Side-chain changes in a minibinder for a Lentisphaerota protein

The starting design is a helical minibinder of 87 residues, modelled against a low-complexity protein from unclassified Lentisphaerota. The target sequence may represent a single domain.

Target: MPEMKQSKMFHFLRDGKIEDFNRELQRGTAVDLENADLRGVDLRGCNLKGVSLKGAYMSYTDLRGLDLRFSNLEGASIKSAKISGAYFPENIMPEEILMSVTQGTRMRTVKHHVYEEKGKEQ

Starting design: MSYLEKWLEDFERDFNESGHVSTHLVALYVQAIAIYQKGNKKAVKLLEELKKEYEELKEEGLMEDKYYEEDMKLINAMIEEAKKEEQ

The predicted pose of the binder on its target:
Amino acid sequence: MPEMKQSKMFHFLRDGKIEDFNRELQRGTAVDLENADLRGVDLRGCNLKGVSLKGAYMSYTDLRGLDLRFSNLEGASIKSAKISGAYFPENIMPEEILMSVTQGTRMRTVKHHVYEEKGKEQ
Amino acid sequence: MSYLEKWLEDFERDFNESGHVSTHLVALYVQAIAIYQKGNKKAVKLLEELKKEYEELKEEGLMEDKYYEEDMKLINAMIEEAKKEEQ
């Protein structure tokens, strides 16, 4: 079930206060968006570097221009999200992104053999 | 094979073989496949809508100029190819 978090950081996003979110993140405030209900939220301009979006519900969410390369998107769903210009993490195959945008599936990250790509997943 | 189909195959090959494709192109790749899956009769309209969306991102300062220009080159090429296929 999508979670309506009680934290100030979550409510900044729900209320469209992206600059407030970014300022508090830069100050080191902890962010918990795992399994969060972000459906229909406009996230443009949000800094999500290092923020986990694991299991987040982002149907119809505006993700345009976001740098998600350093976010954890394991289990997140983005059905009908706006993704133009977004940067996705390298550990998610484009087919996972396609299925999630079109069908609402939960995205899976790529698993690596210990001997092949040790250290690249950081 | 159409320009779109060739571009999609080249992107898939490069991603699968090297793992080093420009991350800014992944979203465009996904969008192009989704448009192609809806059939050629809708492609021109959907690609022109996509073009407008990228123009808005540029106007809002949400894309680096270099990447915007690369994406728009591809979008415009896809539109021209789709128009030929409507004939």

The binder's second helix lays Val26, Ala27, Tyr29, Val30 and Ile33 across a nonpolar patch formed by target Ile83, Pro94, Ile97 and Leu98. Its third helix meets the target loops bearing Arg44, Arg64 and Ser84, while its first lies beside target Met93, Pro94 and Glu95.

All structures and binding outcomes here are computed rather than measured. Each step makes one or more substitutions in the template, meaning the best binder so far, and is compared with it.

1. What does E53D do? Glu53, in the binder's third helix, forms a salt bridge with target Arg64 and a hydrogen bond with target Ser84. Result: The variant comes out ahead in the prediction and becomes the template. Asp53 keeps both interactions, while binder Val30 gains contact with target Pro94 and binder Glu12 no longer sits close to target Glu95. The shorter acid may let the binder settle more comfortably without giving up its polar partners.

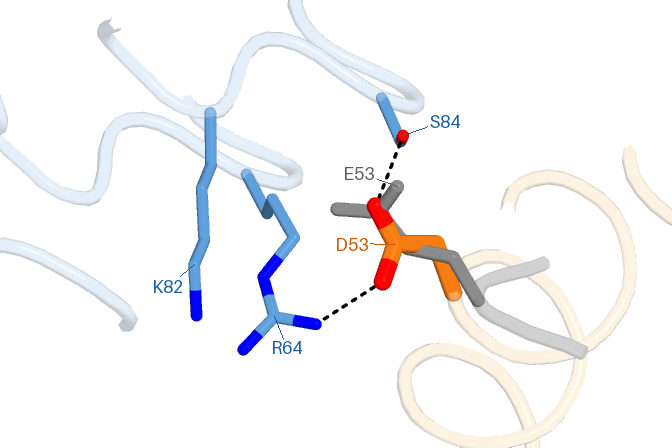
E53D beside target Arg64 and Ser84, with the old side chain in gray, the new one in orange and target residues in blue. The close-ups each come from a single predicted structure, whose polar contacts are dashed; the text goes by what most predictions agree on, which may be fewer bonds.

2. How does E60K/M63Q fare? Binder Glu60, in the third helix, pairs with target Arg44, and Met63, in the following loop, rests on target Gly85. Result: The prediction is about level, so the template stays. Lys60 puts a positive charge near target Arg44, and Gln63 only grazes target Gly85 and Tyr87. Neither original contact seems essential, although the two changes are not tested separately.

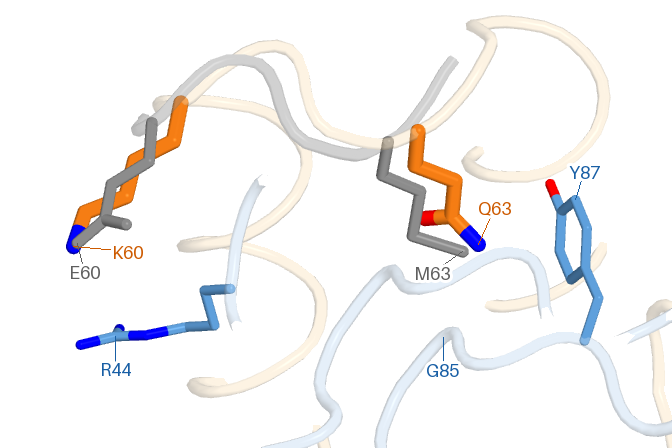
E60K/M63Q with target Arg44, Gly85 and Tyr87.

3. What follows from I33V? Ile33, in the binder's second helix, lies against target Leu98. Result: There is little predicted change, and Ile33 is retained. Valine reaches the same leucine, which suggests that a branched nonpolar side chain one carbon smaller is enough here.

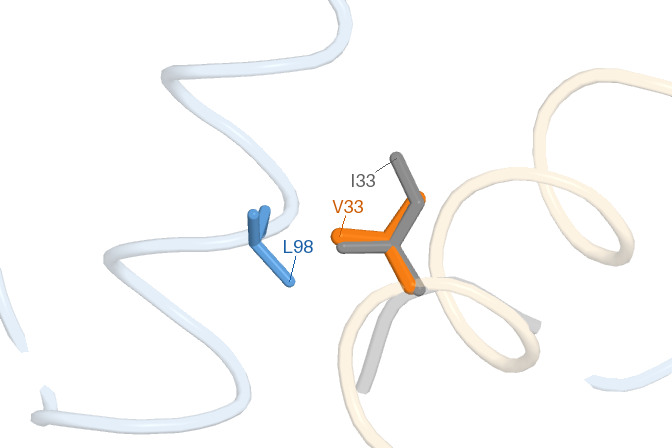
I33V next to target Leu98.

4. What is the effect of Q31F? Gln31, in the binder's second helix, touches target Ile83 and Ser84 and hydrogen-bonds to the serine. Result: This design comes out far behind in the prediction and is dropped. Phe31 finds no stable contact, and binder Tyr54 and Leu57 also lose touch with target Ser84. At target Pro94, binder Phe11 gains a contact while Val30 loses one. A bulky ring that cannot replace the amide's hydrogen bond probably disturbs the whole cluster around the serine.

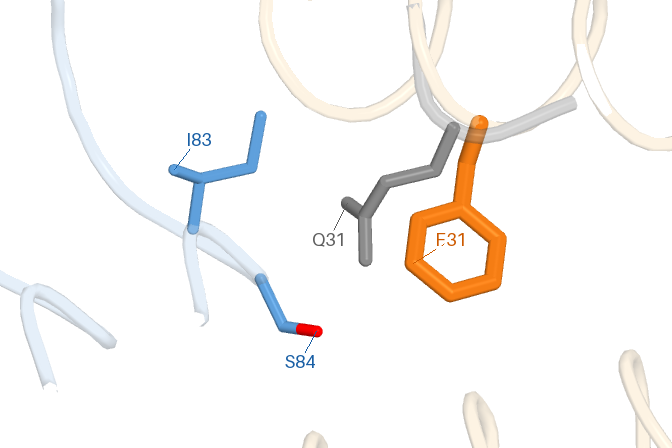
Q31F with target Ile83 and Ser84.

5. What happens with T23N/V44A? In the template, Thr23 of the second helix touches target Glu90, while Val44 of the third has no lasting contact with the target. Result: The pair comes out ahead in the prediction, and both substitutions are carried forward. Asn23 lies against target Arg69 and Tyr87 and hydrogen-bonds to the backbone of target Phe88, while binder Ala44 stays out of the interface. The new bond is a plausible reason, but the effects of the two substitutions cannot be separated.

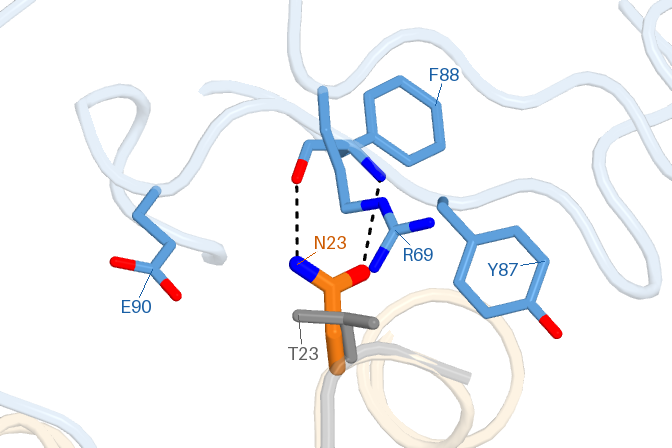
T23N among target Arg69, Tyr87, Phe88 and Glu90.

6. How does L62R compare? Leu62, in the loop after the binder's third helix, leans on target Arg44. Result: The two designs are roughly even in the prediction, and leucine stays. Arg62 touches target Gly65 and hydrogen-bonds to the backbone of target Arg64, and binder Asp53 gains packing against target Ser84. However, binder Glu60 loses its salt bridge, and binder Met63 and Tyr67 lose their packing. The gains and losses may cancel.

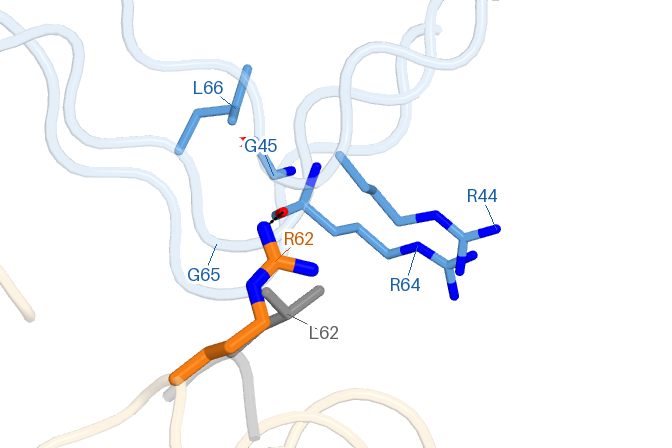
L62R near target Arg44, Arg64 and Gly65.

7. What comes of Y54T/L57K? Tyr54 and Leu57, in the binder's third helix, both press against target Ser84, and the leucine also meets target Arg64. Result: The variant falls far behind in the prediction and is discarded. It cannot be placed reliably on the target, so its contacts are unknown. Removing an aromatic ring and putting lysine near an arginine could cost packing and add repulsion, but either substitution might be responsible.

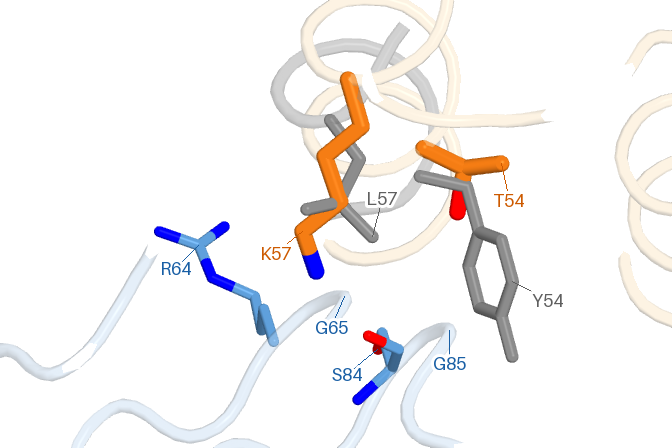
Y54T/L57K near target Arg64 and Ser84, with the two designs superimposed.

8. What does N16K do? Asn16, in the binder's first helix, only brushes target Met93 and Glu95. Result: The prediction hardly moves, and the template is unchanged. Although lysine could in principle pair with the target's glutamate, it forms no persistent contact. The position may be too peripheral to hold a flexible side chain in a salt bridge.

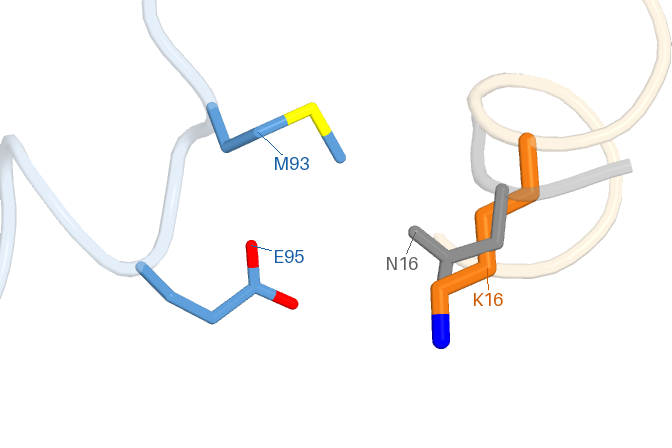
N16K with target Met93 and Glu95.

9. What about N16S? This replaces the same binder asparagine, at the fringe of target Met93 and Glu95. Result: It too comes out about level in the prediction and is not adopted. Ser16 keeps only a faint contact with target Met93, consistent with this position contributing little.

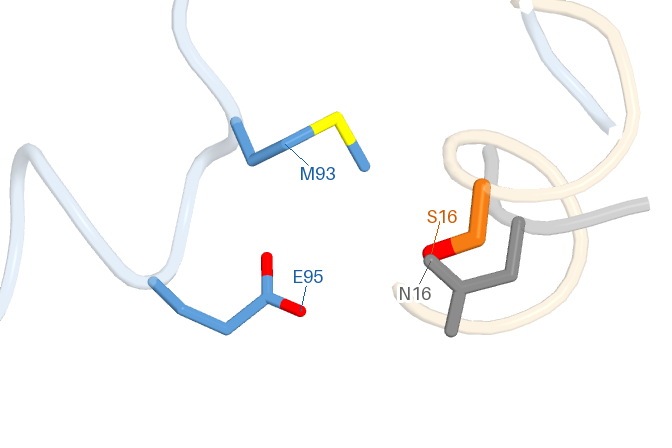
N16S with target Met93 and Glu95.

10. How does V26E/E60Q fare? Binder Val26, in the second helix, now lightly touches target Pro94 and Ile97, and binder Glu60 forms a salt bridge with target Arg44. Result: The pair comes out behind in the prediction, so the template stands. Glu26 skims target Phe88, Pro89, Ile92 and Ile97, while Gln60 hydrogen-bonds to target Arg44. An acid in nonpolar surroundings is the likelier cost, since it sheds water without gaining a partner and step 2 tolerates losing the salt bridge. Neither change is tested alone, however.

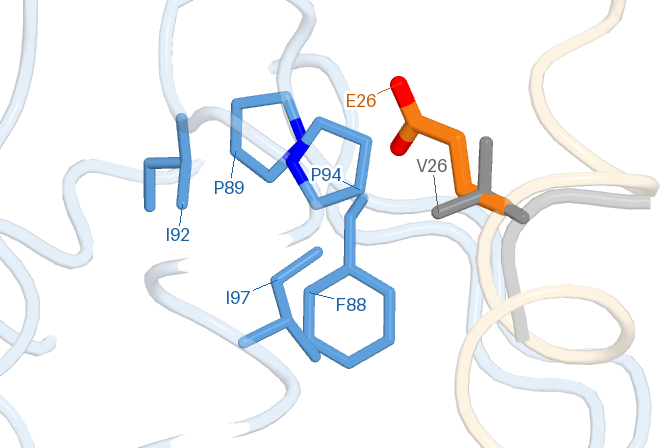
V26E among target Phe88, Pro89, Ile92, Pro94 and Ile97.

11. What is the effect of E12H? In the current template, Glu12 of the first helix again lies near target Glu95. Result: The prediction puts this variant ahead, and it becomes the template. His12 rests against target Met93 and Glu95 and hydrogen-bonds to the latter. Binder Trp7 and Leu8 gain contacts around target Pro94, while binder Phe15, Tyr29 and Val30 each lose one. Exchanging repulsion between two acids for a hydrogen bond probably accounts for the gain.

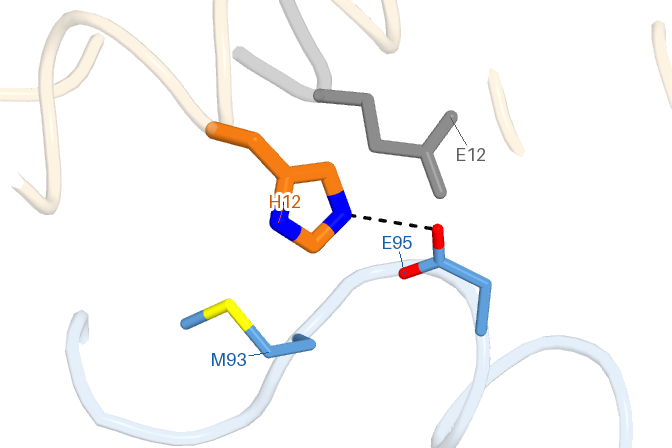
E12H beside target Met93 and Glu95, with the two designs superimposed.

12. What happens with N16V/V26L? Binder Asn16 now grazes target Val114, and binder Val26 just reaches target Ile97. Result: This variant comes out behind in the prediction and is set aside. Val16 makes no lasting contact, while Leu26 packs against target Pro94 and Ile97. Binder Trp7 and Leu8 lose their new contacts, and binder Phe15, Tyr29 and Val30 recover their old ones. The larger leucine may change how the helices sit, though a cost from Val16 cannot be excluded.

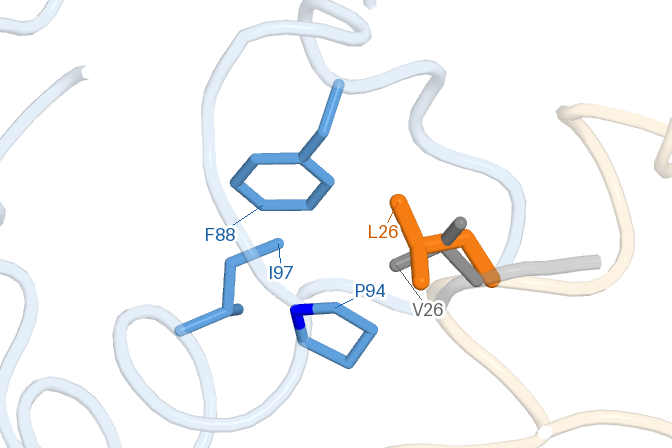
V26L with target Phe88, Pro94 and Ile97.

13. What follows from A27S? Ala27, in the binder's second helix, sits against target Ile83. Result: Serine comes out behind in the prediction, and alanine is kept. Ser27 preserves that contact and adds hydrogen bonds to the backbone of target Gly85 and Ala86. The binder shifts, however, with the same exchange of contacts elsewhere as in step 12. The new bonds may not repay the cost of taking a hydroxyl out of water and making room for it.

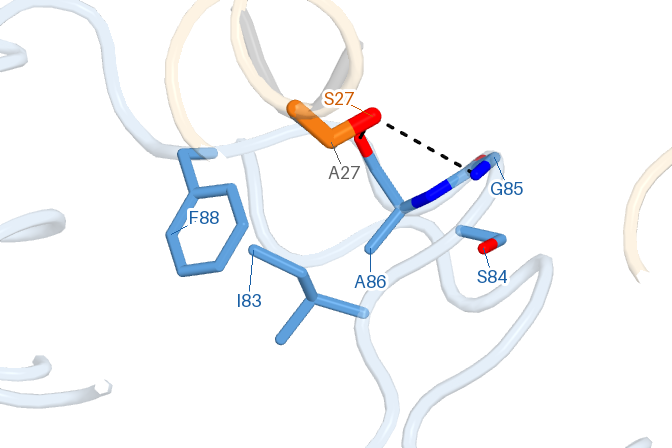
A27S beside target Ile83, Gly85 and Ala86.

14. What does E56K do? Glu56, in the binder's third helix, forms a salt bridge with target Arg64. Result: The prediction places the variant far behind, and it is not kept. Lys56 has no stable partner and the binder shifts, again with the exchange of contacts seen in step 12. Reversing the charge probably turns attraction to the target's arginine into repulsion. Compared with step 2, this suggests that salt bridges along one helix can differ greatly in value.

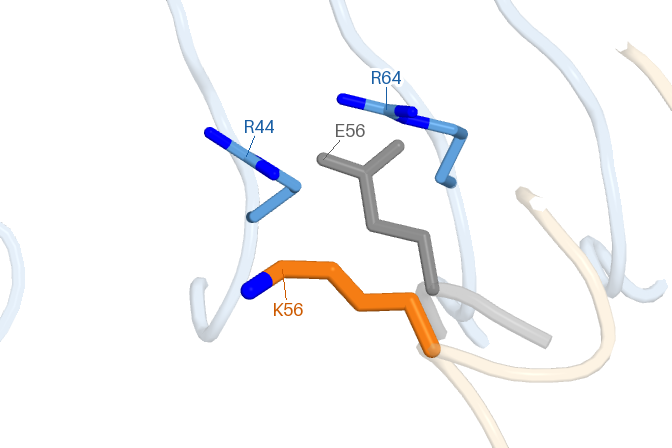
E56K with target Arg44 and Arg64.

15. How does L62R fare in a template that now carries His12? Binder Leu62 still rests on target Arg44. Result: Once more the prediction is about even, and leucine remains. This time Arg62 lies against target Arg44, and binder Asp53 again gains packing against target Ser84. Two arrangements with similar outcomes suggest an accommodating loop position.

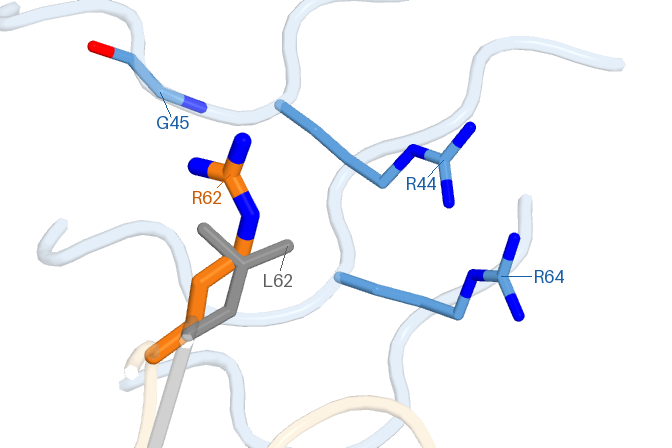
L62R near target Arg44, Gly45 and Arg64.

16. What comes of F15L/A34I? Phe15, in the binder's first helix, contacts target Met93 and Val110, while Ala34, in its second, scarcely reaches target Leu98 and Thr102. Result: The pair comes out ahead in the prediction and enters the template. Leu15 packs against target Pro94 and Tyr115, and Ile34 against target Leu98 and Thr102. The binder shifts, giving up its Trp7 and Leu8 contacts, and its loop from Gly19 to Val21 meets target Tyr115 and Glu116, forming a hydrogen bond between the backbones. Both fuller packing and the loop pairing may help, and neither substitution can take sole credit.

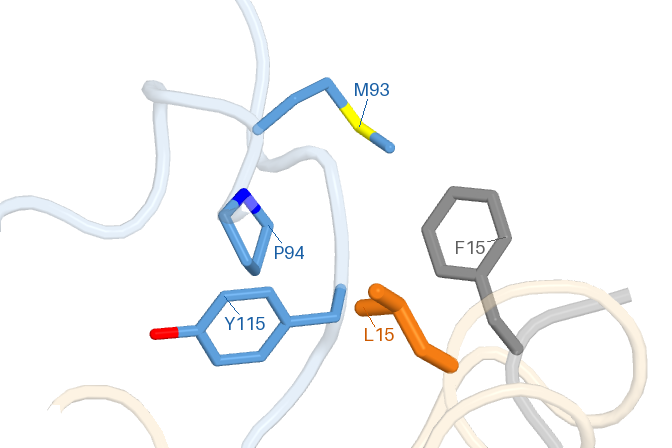
F15L with target Met93, Pro94 and Tyr115, shown with the two designs superimposed.

17. How does I34E/L62A compare? Binder Ile34 lies on target Leu98 and Thr102, and binder Leu62 on target Arg44. Result: The variant comes out behind in the prediction and is dropped. Glu34 keeps only target Thr102, and Ala62 merely brushes target Gly65. Binder Asn23 gains contact with target Tyr87 but loses a hydrogen bond to target Tyr115. Losing nonpolar contact with target Leu98 is a likely cost, though shortening the loop side chain may also matter.

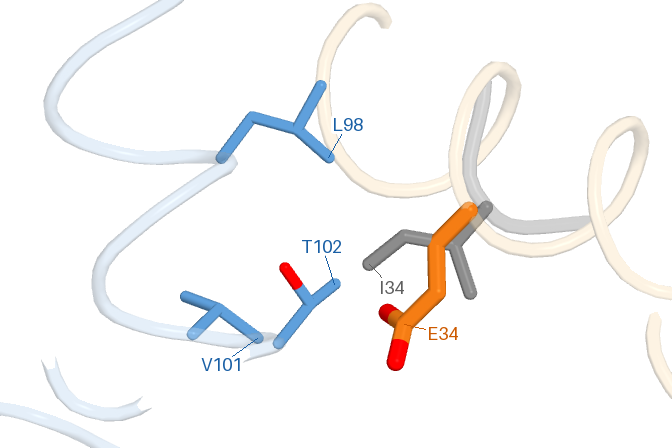
I34E with target Leu98, Val101 and Thr102.

18. What is the effect of I34M? The template's Ile34 contacts target Leu98 and Thr102. Result: Methionine comes out about level in the prediction, so isoleucine stays. Met34 keeps both contacts and also reaches target Val101, while binder Tyr54 gains target Gly85. Either sizeable nonpolar side chain appears to serve, and the extra contacts bring no clear predicted benefit.

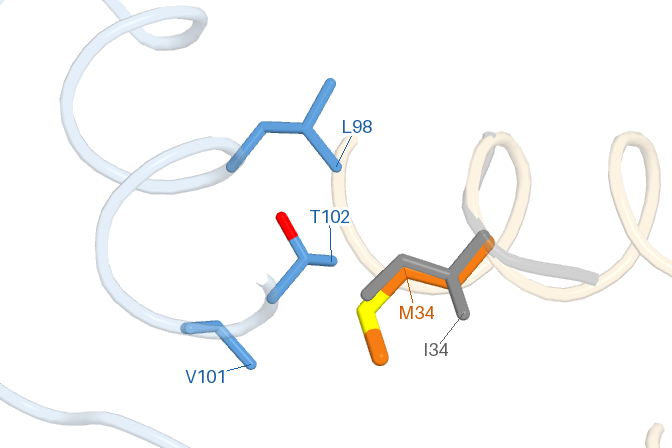
I34M with target Leu98, Val101 and Thr102.

The best design overall is the template from step 16, carrying E12H/F15L/T23N/A34I/V44A/E53D. It comes out far ahead of the starting design in the prediction, and its interface is modelled with confidence.

Final design: MSYLEKWLEDFHRDLNESGHVSNHLVALYVQAIIIYQKGNKKAAKLLEELKKDYEELKEEGLMEDKYYEEDMKLINAMIEEAKKEEQ

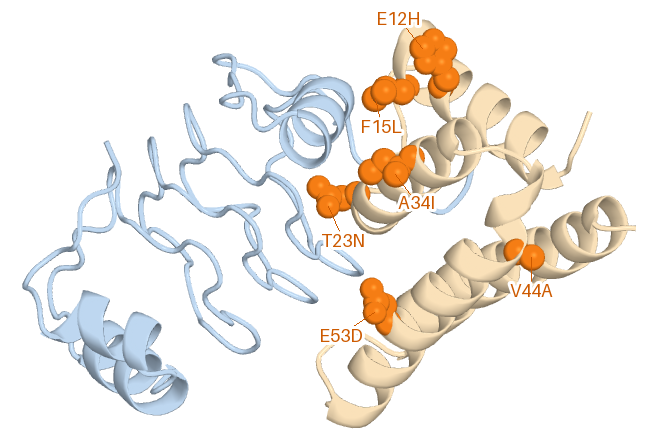
The whole final complex, with the target in pale blue, the binder in pale orange and side chains that differ from the start as orange spheres.

What does this target want from a binder? The predictions favor a nonpolar face on the second helix, covering target Ile83, Pro94, Ile97 and Leu98, with binder Val30 at its centre. Size appears to matter along that face: alanine is preferred to serine at binder position 27, isoleucine or valine serves at 33, and isoleucine or methionine at 34. Valine is the safest choice at 26, where glutamate and leucine each fall behind as part of a pair, as does glutamate at 34.

Around target Arg64 and Ser84, the predictions favor acids at binder positions 53 and 56, with aspartate preferred at 53, a hydrogen-bonding glutamine at 31, and packing from Tyr54 and Leu57. The largest predicted losses all arise here, making Q31F, E56K and Y54T/L57K the clearest changes to avoid.

Elsewhere, the predictions favor histidine over an acid at binder position 12. Binder Asn23, bonded to the target's backbone, and Leu15, against target Pro94 and Tyr115, each belong to a favored pair. In the final model, the binder loop between them also pairs with the backbone of target Glu116 and Lys118. Binder positions 16, 60, 62 and 63 tolerate some polar or charged replacements without a predicted gain. An added contact or hydrogen bond is not enough by itself, and the predictions favor side chains whose size and polarity also suit their surroundings.